# Nanobody substitutions against a succinate dehydrogenase/fumarate reductase iron-sulfur subunit

An arginine on a strand, with acidic residues nearby, is the most distinctive feature of this site on the succinate dehydrogenase/fumarate reductase iron-sulfur subunit. All structures and outcomes below are model predictions, with no experiment behind them.

Target sequence: MMSLKGKKQNFLITRGEGDDSVMQDYEIELDEGMVVLDCVHRIQHEQEPDLAVRWNCKAGKCGSCSAEINGRPRLMCMTRMSDVVEEVSEGEPIDVRPMKTFPHVKDLVTDVSWNYEVAQRIKPINGPSEMDWEFNQMEADRVQHFRECIECFLCVNTCHVLRDHELFDDFAGPRNLVRLAQYEMHPLDVEDRIPEIKKEFGVEYCNITRCCTEVCPAGIQITDDAIIQLKERVVDRYYDPLQRIWRTITRQKVRY

Starting nanobody: EVQLVESGGGLVQPGGSLTLSCAASGFTISTYDLAWYRQAPGKKRELVAGINRPGRTKYMDSVKGRFTISRDNAKNSVYLQMNSLRAEDTAVYYCAADDHYGVYRKIYWGQGTLVTVSS

This is the structural model for those sequences.
């Protein structure tokens, strides 16, 4: 890994509010081992004391420093300068922007509250099952990785259904679909969630592009392990005539 | 290949005028936000003028009333009309195109064209 100490690097950072915002150019001298958040803090301290940026842990655990860096949704505190300087030509600036998908507040800060408003509508797991523990272990293992989500919302930020088509009233987004899958697929869950997953949370709007999976810093396979599994359960409930006949006769929840 | 090529720079007397042009190739500017930036020696690069996809313009305070940005989507080009030039306008001027709707949200830059305002 080549040392970047002493290299002068230009940045373009979003400044201002909403439609009045502009990209402002800054230059800093890099130190050894810097991440993008270190550079933003240096600019804040030395050049722009009113630069608004959200951060906390600096270790990729809190999700507060989500941004778009060279057009890619990433955590600023986990994005090494050695990686991003290779993404631009010599002399070109590195751009840092707020997440596009959420309402802009100021500079690098966005309002992510919509995600929590959707989350409030998800019913919790409503009681333990008397299932065999060995049977429960295999089902529990399938959802265990979903707990690694740090609520950074990078997956929601990149989702074309929300980012491009703005279907916030119809689609819960990948982060909350992971939460729904965590509950629906859990062996202790007895709640019938499939009607709300289809009608309220709009799982069928997902086009299976996998862009959410590509940006997840926790490595959660959002599309394959959560969204597709929910889509298959919706298909089985509403569009598989053999499953519909069996359920009517037996009144059983379909299990996968 | 995506390219932005600036032209129209040169030496001009104070109070004079220049028109900068930027021709885009390898993509269509119609869905991009476009801008002119400048960088004088020893100074940071700064936004001079921007024009978004619908045509709304923004200018830095020191150039308002003197500079006009425009876009011609049919010619795939963006222009900067610079009037009443001052010595402080001396800089390398860069054309920029911001890929507002792409998979990557990325800025494309030209190589720059030098504008020198001196007597």
């Amino acid at each position: 890994m080549m040392s970047l100490k002493g290299k002068k690097q230009n940045f373009l950072i979003t400044r201002g509010e909403g439609d009045d915002s502009v990209m402002q150019d800054y230059e800093i001298e890099l130190d050894e081992g810097m991440v993008v958040l270190d550079c933003v803090h240096r600019i804040q301290h030395e050049q722009e004391p009113d630069l608004a940026v959200r951060w906390n842990c600096k270790a990729g655990k809190c999700g507060s420093c989500s941004a778009e860096i060279n057009g890619r949704p990433r955590l600023m505190c986990m994005t090494r300068m050695s990686d991003v300087v290779e993404e631009v030509s010599e002399g070109e600036p590195i751009d840092v922007r707020p997440m596009k998908t959420f309402p802009h507040v100021k500079d690098l800060v966005t309002d992510v509250s919509w995600n929590y408003e959707v989350a409030q509508r998800i019913k919790p797991i409503n009681g333990p099952s008397e299932m065999d523990w060995e049977f429960n272990q295999m089902e529990a293992d399938r959802v265990q990785h979903f707990r690694e989500c740090i609520e950074c919302f990078l997956c929601v930020n990149t989702c074309h259904v929300l980012r491009d088509h703005e279907l916030f009233d119809d689609f819960a987004g990948p982060r909350n679909l992971v939460r729904l899958a965590q509950y629906e697929m859990h062996p202790l869950d007895v709640e019938d969630r499939i009607p709300e997953i289809k009608k309220e949370f709009g799982v069928e709007y997902c086009n299976i592009t996998r862009c959410c999976t590509e940006v997840c810093p926790a490595g959660i396979q959002i599309t394959d392990d959560a969204i597709i599994q929910l889509k298959e359960r919706v298909v089985d409930r509403y569009y598989d005539p053999l499953q519909r006949i069996w359920r009517t006769i037996t009144r059983q929840k379909v299990r996968y | 290949e995506v390219q932005l090529v600036e032209s129209g720079g040169g030496l001009v007397q104070p109070g004079g005028s220049l028109t900068l042009s930027c021709a885009a190739s390898g993509f269509t500017i119609s869905t991009y936000d476009l801008a002119w930036y400048r960088q004088a020696p020893g100074k940071k690069r700064e936004l001079v003028a921007g024009i978004n996809r619908p045509g709304r313009t923004k200018y830095m305070d020191s150039v308002k009333g003197r500079f006009t940005i425009s876009r011609d989507n049919a010619k795939n080009s963006v222009y900067l009309q610079m009037n009443s030039l001052r010595a402080e306008d001396t800089a390398v001027y860069y054309c920029a195109a911001d890929d507002h709707y792409g998979v990557y949200r990325k800025i494309y830059w030209g190589q720059g064209t030098l504008v020198t305002v001196s007597s």

Numbering runs sequentially along each chain rather than by an antibody scheme, making that arginine target R97. Each candidate was built on the current lead, initially the starting nanobody, and compared with it.

## Y104F

Binder Y104, in CDR3, rested against target R72. With phenylalanine there, the candidate came out behind in the prediction and could not be placed reliably. The missing hydroxyl presumably mattered, though the contacts did not show how.

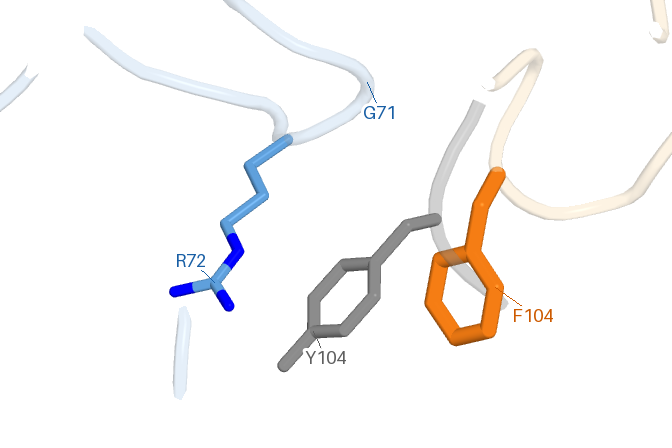
Y104F near target G71 and R72, with the old side chain gray, the new one orange and target residues blue. In every panel, a dashed line is a polar contact in that particular model; some don't hold up in repeat predictions, and the text doesn't count them.

## R105D

Binder R105, in CDR3, formed a salt bridge with target E68 and lay against R97 and K100, close to the positive charges of R97 and R163. Aspartate was predicted to weaken binding. No dependable pose emerged; losing the long side chain and its salt bridge probably outweighed any relief from repulsion.

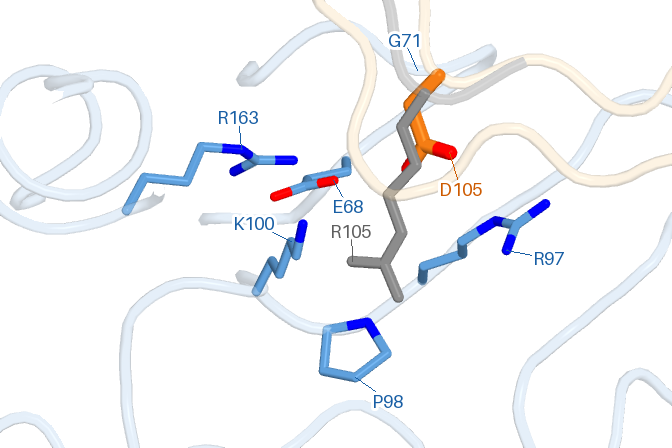
R105D laid onto the earlier pose, near target E68, R97, K100 and R163.

## I107E

In CDR3, binder I107 sat against target D95 and R97. The modelled interaction got weaker with glutamate, and the arrangement became uncertain. Although R97 offered a possible charge partner, the acid may have been repelled by D95 while giving up nonpolar packing.

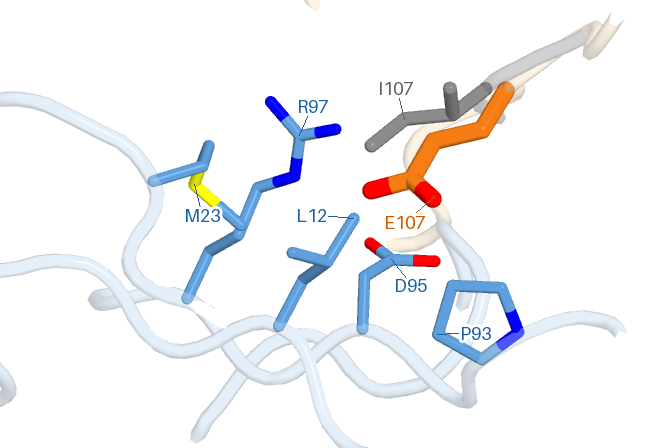
I107E overlaid on the earlier pose, with target L12, D95 and R97.

## K58R

Binder K58, in CDR2, touched target D20 and hydrogen-bonded to the backbone of D20 and S21. Arginine came out far ahead in the prediction, and this candidate became the current lead.

R58 lay against target V22 and hydrogen-bonded to the M23 backbone, while binder R56 gained a salt bridge with target D20. The broad guanidinium group probably suited the strand, leaving the acidic loop to R56.

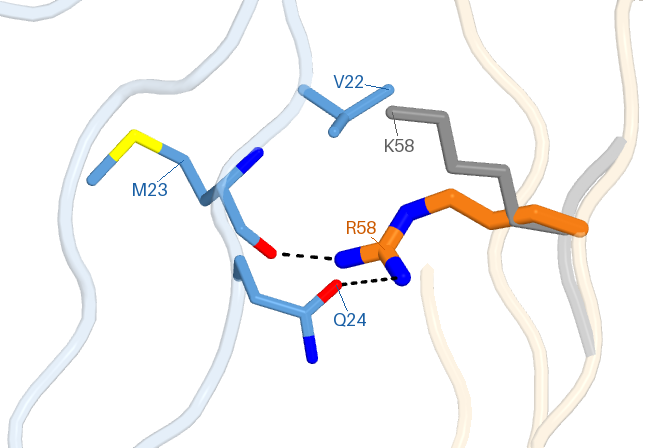
K58R beside target V22, M23 and Q24, with the old binder laid onto the new pose.

## N52H

Binder N52, in CDR2, had no consistent target partner. The histidine candidate was less likely to bind, by the model. H52 reached target V22 and binder R45 gained contact with target G91, so added contacts did not ensure improvement, and they left the loss unexplained.

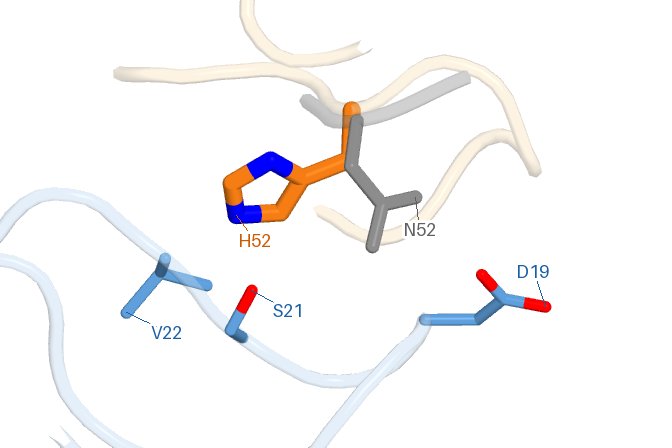
N52H near target D19, S21 and V22.

## R105N

In the current lead, binder R105 paired with target E68 and also hydrogen-bonded to R97 and the P98 backbone. Asparagine was predicted to destabilize the complex greatly, with no clear pose. As with aspartate, a short side chain lacking positive charge probably could not sustain this network.

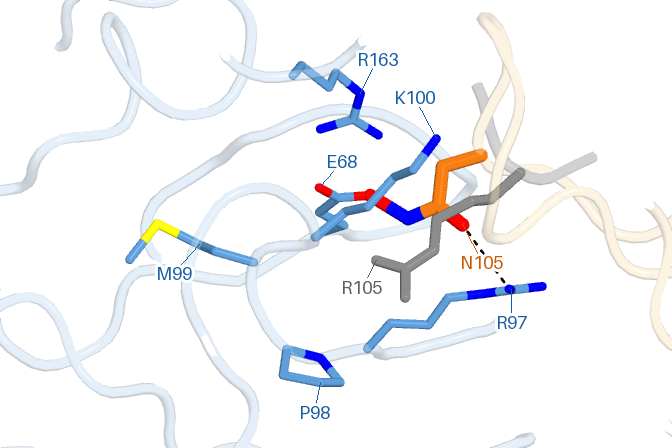
R105N among target E68, R97, P98 and K100.

## Y32L

Binder Y32, in CDR1, made no lasting contact with the target. Leucine came out behind in the prediction. It made none either, so the contacts offered no explanation; an effect on the nanobody's own loops is possible.

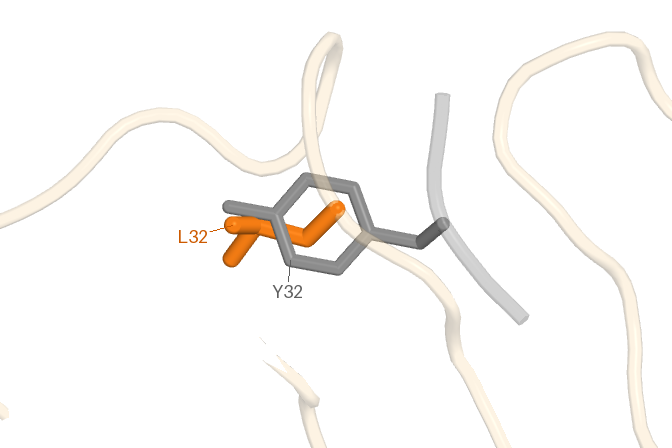
Y32L, with no target residue close enough to draw.

## H100Y

Binder H100, in CDR3, only grazed target K100. With tyrosine, the modelled interaction got much weaker. The placement was unreliable, but the larger ring may have been hard to accommodate.

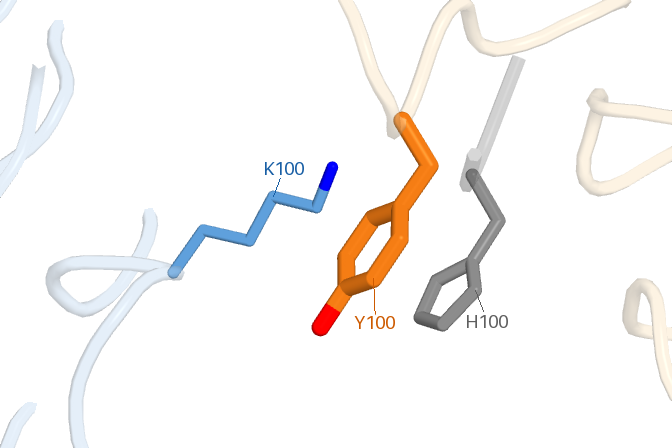
H100Y beside target K100.

## G102Q

Further along CDR3, binder G102 lightly brushed target K100 and R163. Glutamine made binding far less likely, by the model, and left the pose unresolved. Glycine may have permitted a tight approach or a backbone turn that a side chain would hinder.

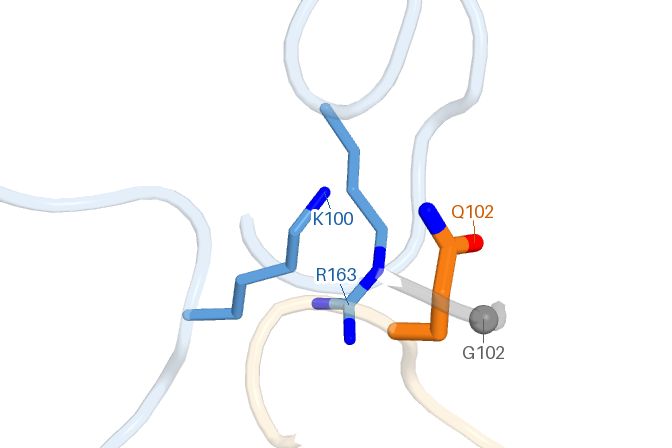
G102Q near target K100 and R163.

## D98K

Binder D98, in CDR3, formed a salt bridge with target R97. Lysine was predicted to weaken binding sharply. No trustworthy pose resulted, plausibly because the substitution removed a well-placed acid and set a positive charge near the arginine.

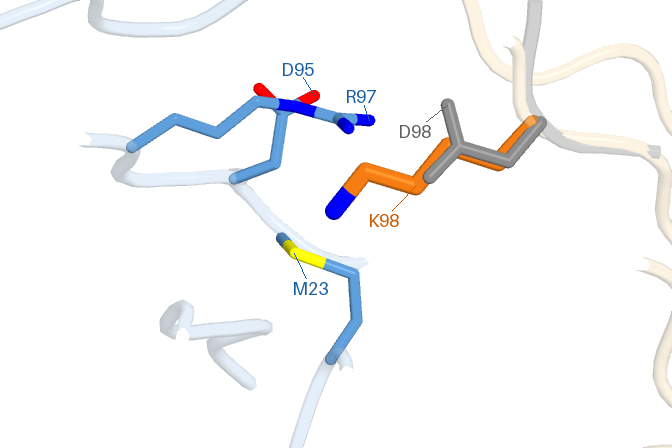
D98K laid onto the earlier pose, near target M23, D95 and R97.

## N52E

This substitution put glutamate at binder N52, which still lacked a steady partner. The candidate came out far behind in the prediction, without a settled pose. Like histidine, glutamate may have been too large, with repulsion from target D19 and D20 as a possible further cost.

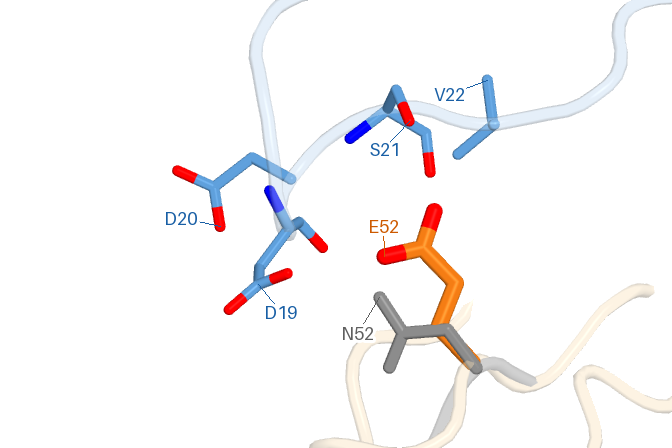
N52E overlaid on the earlier pose, beside target D19, D20, S21 and V22.

## Y104P

In the current lead, binder Y104 made only glancing contact with target G71. Proline was predicted to destabilize the complex severely, and the binder's position became uncertain. Like phenylalanine, it lacked the hydroxyl, and its constrained backbone may also have distorted CDR3.

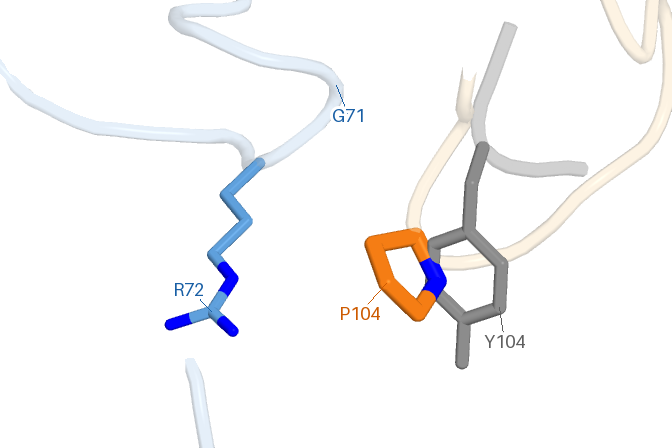
Y104P near target G71 and R72.

## D98E

Glutamate lengthened binder D98, the salt-bridge partner of target R97, by one methylene group. The modelled interaction got far weaker, and no reliable arrangement was found. Together with D98K, this suggested that the position needed aspartate's short reach as well as its charge.

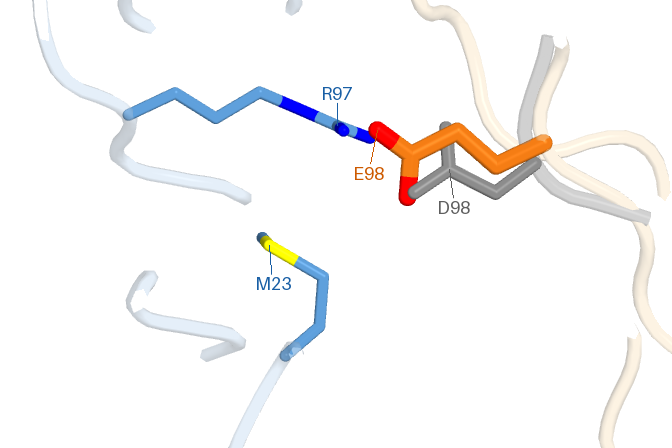
D98E laid onto the earlier pose, with target M23 and R97.

## V103Y

Binder V103, in CDR3, hydrogen-bonded through its backbone to target R163. Tyrosine was predicted to strengthen binding, and it joined K58R in the current lead.

Y103 kept that bond, nestled against target T158, H160 and R163, and hydrogen-bonded to both the side chain and backbone of T158. A ring tipped with a hydroxyl apparently suited this polar helical patch, supplying packing and hydrogen bonds that valine could not.

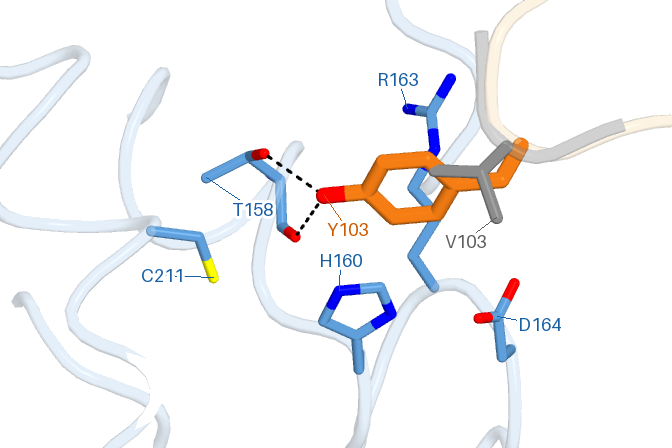
V103Y among target T158, H160 and R163.

## R58W

Binder R58 contacted target V22 and hydrogen-bonded to the M23 backbone. The tryptophan candidate came out ahead in the prediction and became the current lead, retaining Y103.

W58 gave up the hydrogen bond but covered target V22 and Q24. In the binder framework, Y37 gained a hydrogen bond to the M23 backbone, and both Y37 and R45 met target D25. Packing was lost between binder R105 and target E68, and between binder W109 and target E92. From lysine to arginine to tryptophan, an increasingly broad, flat side chain seemed to fit this strand better.

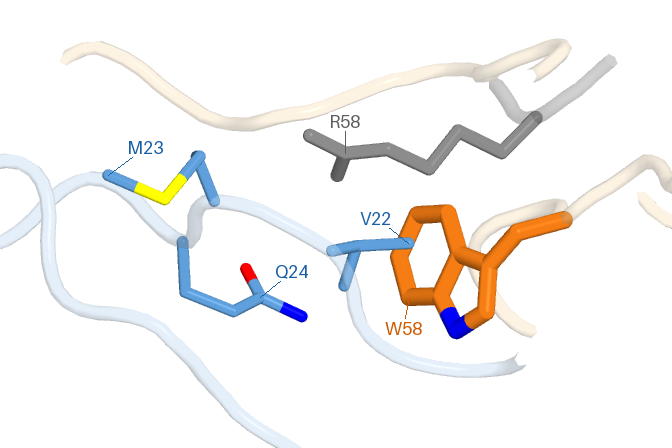
R58W beside target V22, M23 and Q24.

## Y103L

Binder Y103 engaged target T158, H160 and R163. With leucine, the candidate was much less likely to bind, by the model. L103 touched only H160, and binder I107 lost contact with target D95. Like valine, leucine probably lacked the reach and hydroxyl that this patch favored.

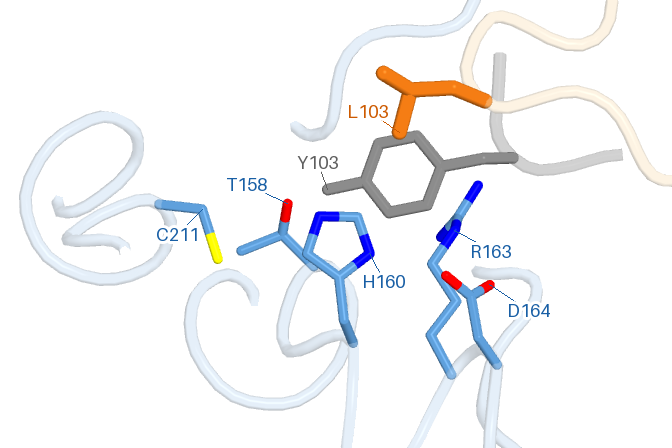
Y103L near target T158, H160 and R163.

## G102F

Phenylalanine replaced binder G102, which just skimmed target K100 and R163. The prediction put this candidate far behind, with no well-defined pose. Since polar glutamine had also fared badly, bulk or lost backbone freedom seemed a likelier cause than polarity.

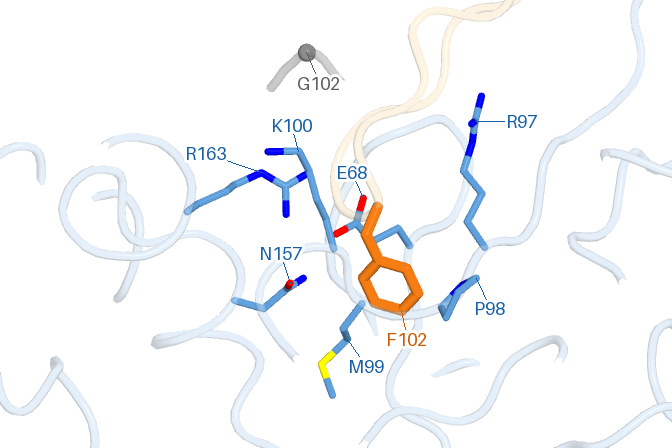
G102F overlaid on the earlier pose, near target R97, K100, N157 and R163.

## The final design: K58W/V103Y

The best candidate overall carried K58W/V103Y and came out far ahead of the start in the prediction, with a confidently modelled interface.

Final sequence: EVQLVESGGGLVQPGGSLTLSCAASGFTISTYDLAWYRQAPGKKRELVAGINRPGRTWYMDSVKGRFTISRDNAKNSVYLQMNSLRAEDTAVYYCAADDHYGYYRKIYWGQGTLVTVSS

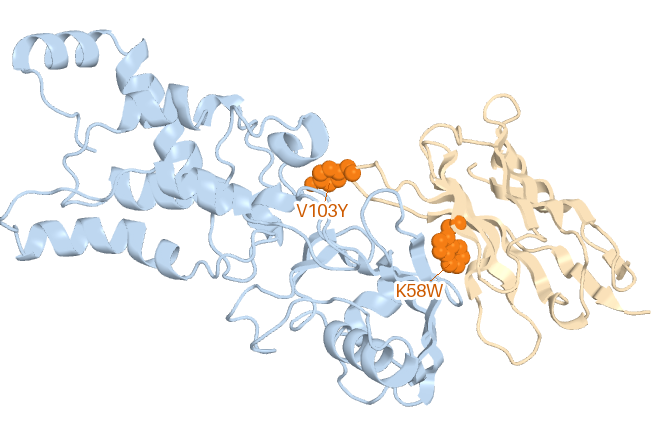
The whole final complex, with the target pale blue, the binder pale orange and the K58W/V103Y side chains as orange spheres.

## What this target wants from a binder

The predictions favor two aromatic residues on the binder: tryptophan at 58, against target V22 and Q24, and tyrosine at 103, against target T158, H160 and R163. Around target R97, they favor a short acid at binder 98, a nonpolar isoleucine at 107, and an arginine at 105 that reaches target E68 despite the positive charges nearby.

The final model also drew on CDR2, where binder N52 and R56 engaged the target's D19 and D20 loop. Framework residues Y37, K44, R45, L47 and W109 covered the surface around target L12, V22 to E27 and P93, although no substitution tested their importance.

The predictions argue against reversing or lengthening binder D98, shortening R105, placing acids at 52 or 107, and using a branched aliphatic residue at 103. They also favor keeping Y32, N52, H100, Y104 and the glycine at 102. These touched the target little or not at all when they were substituted, yet every replacement tried there was predicted to weaken binding.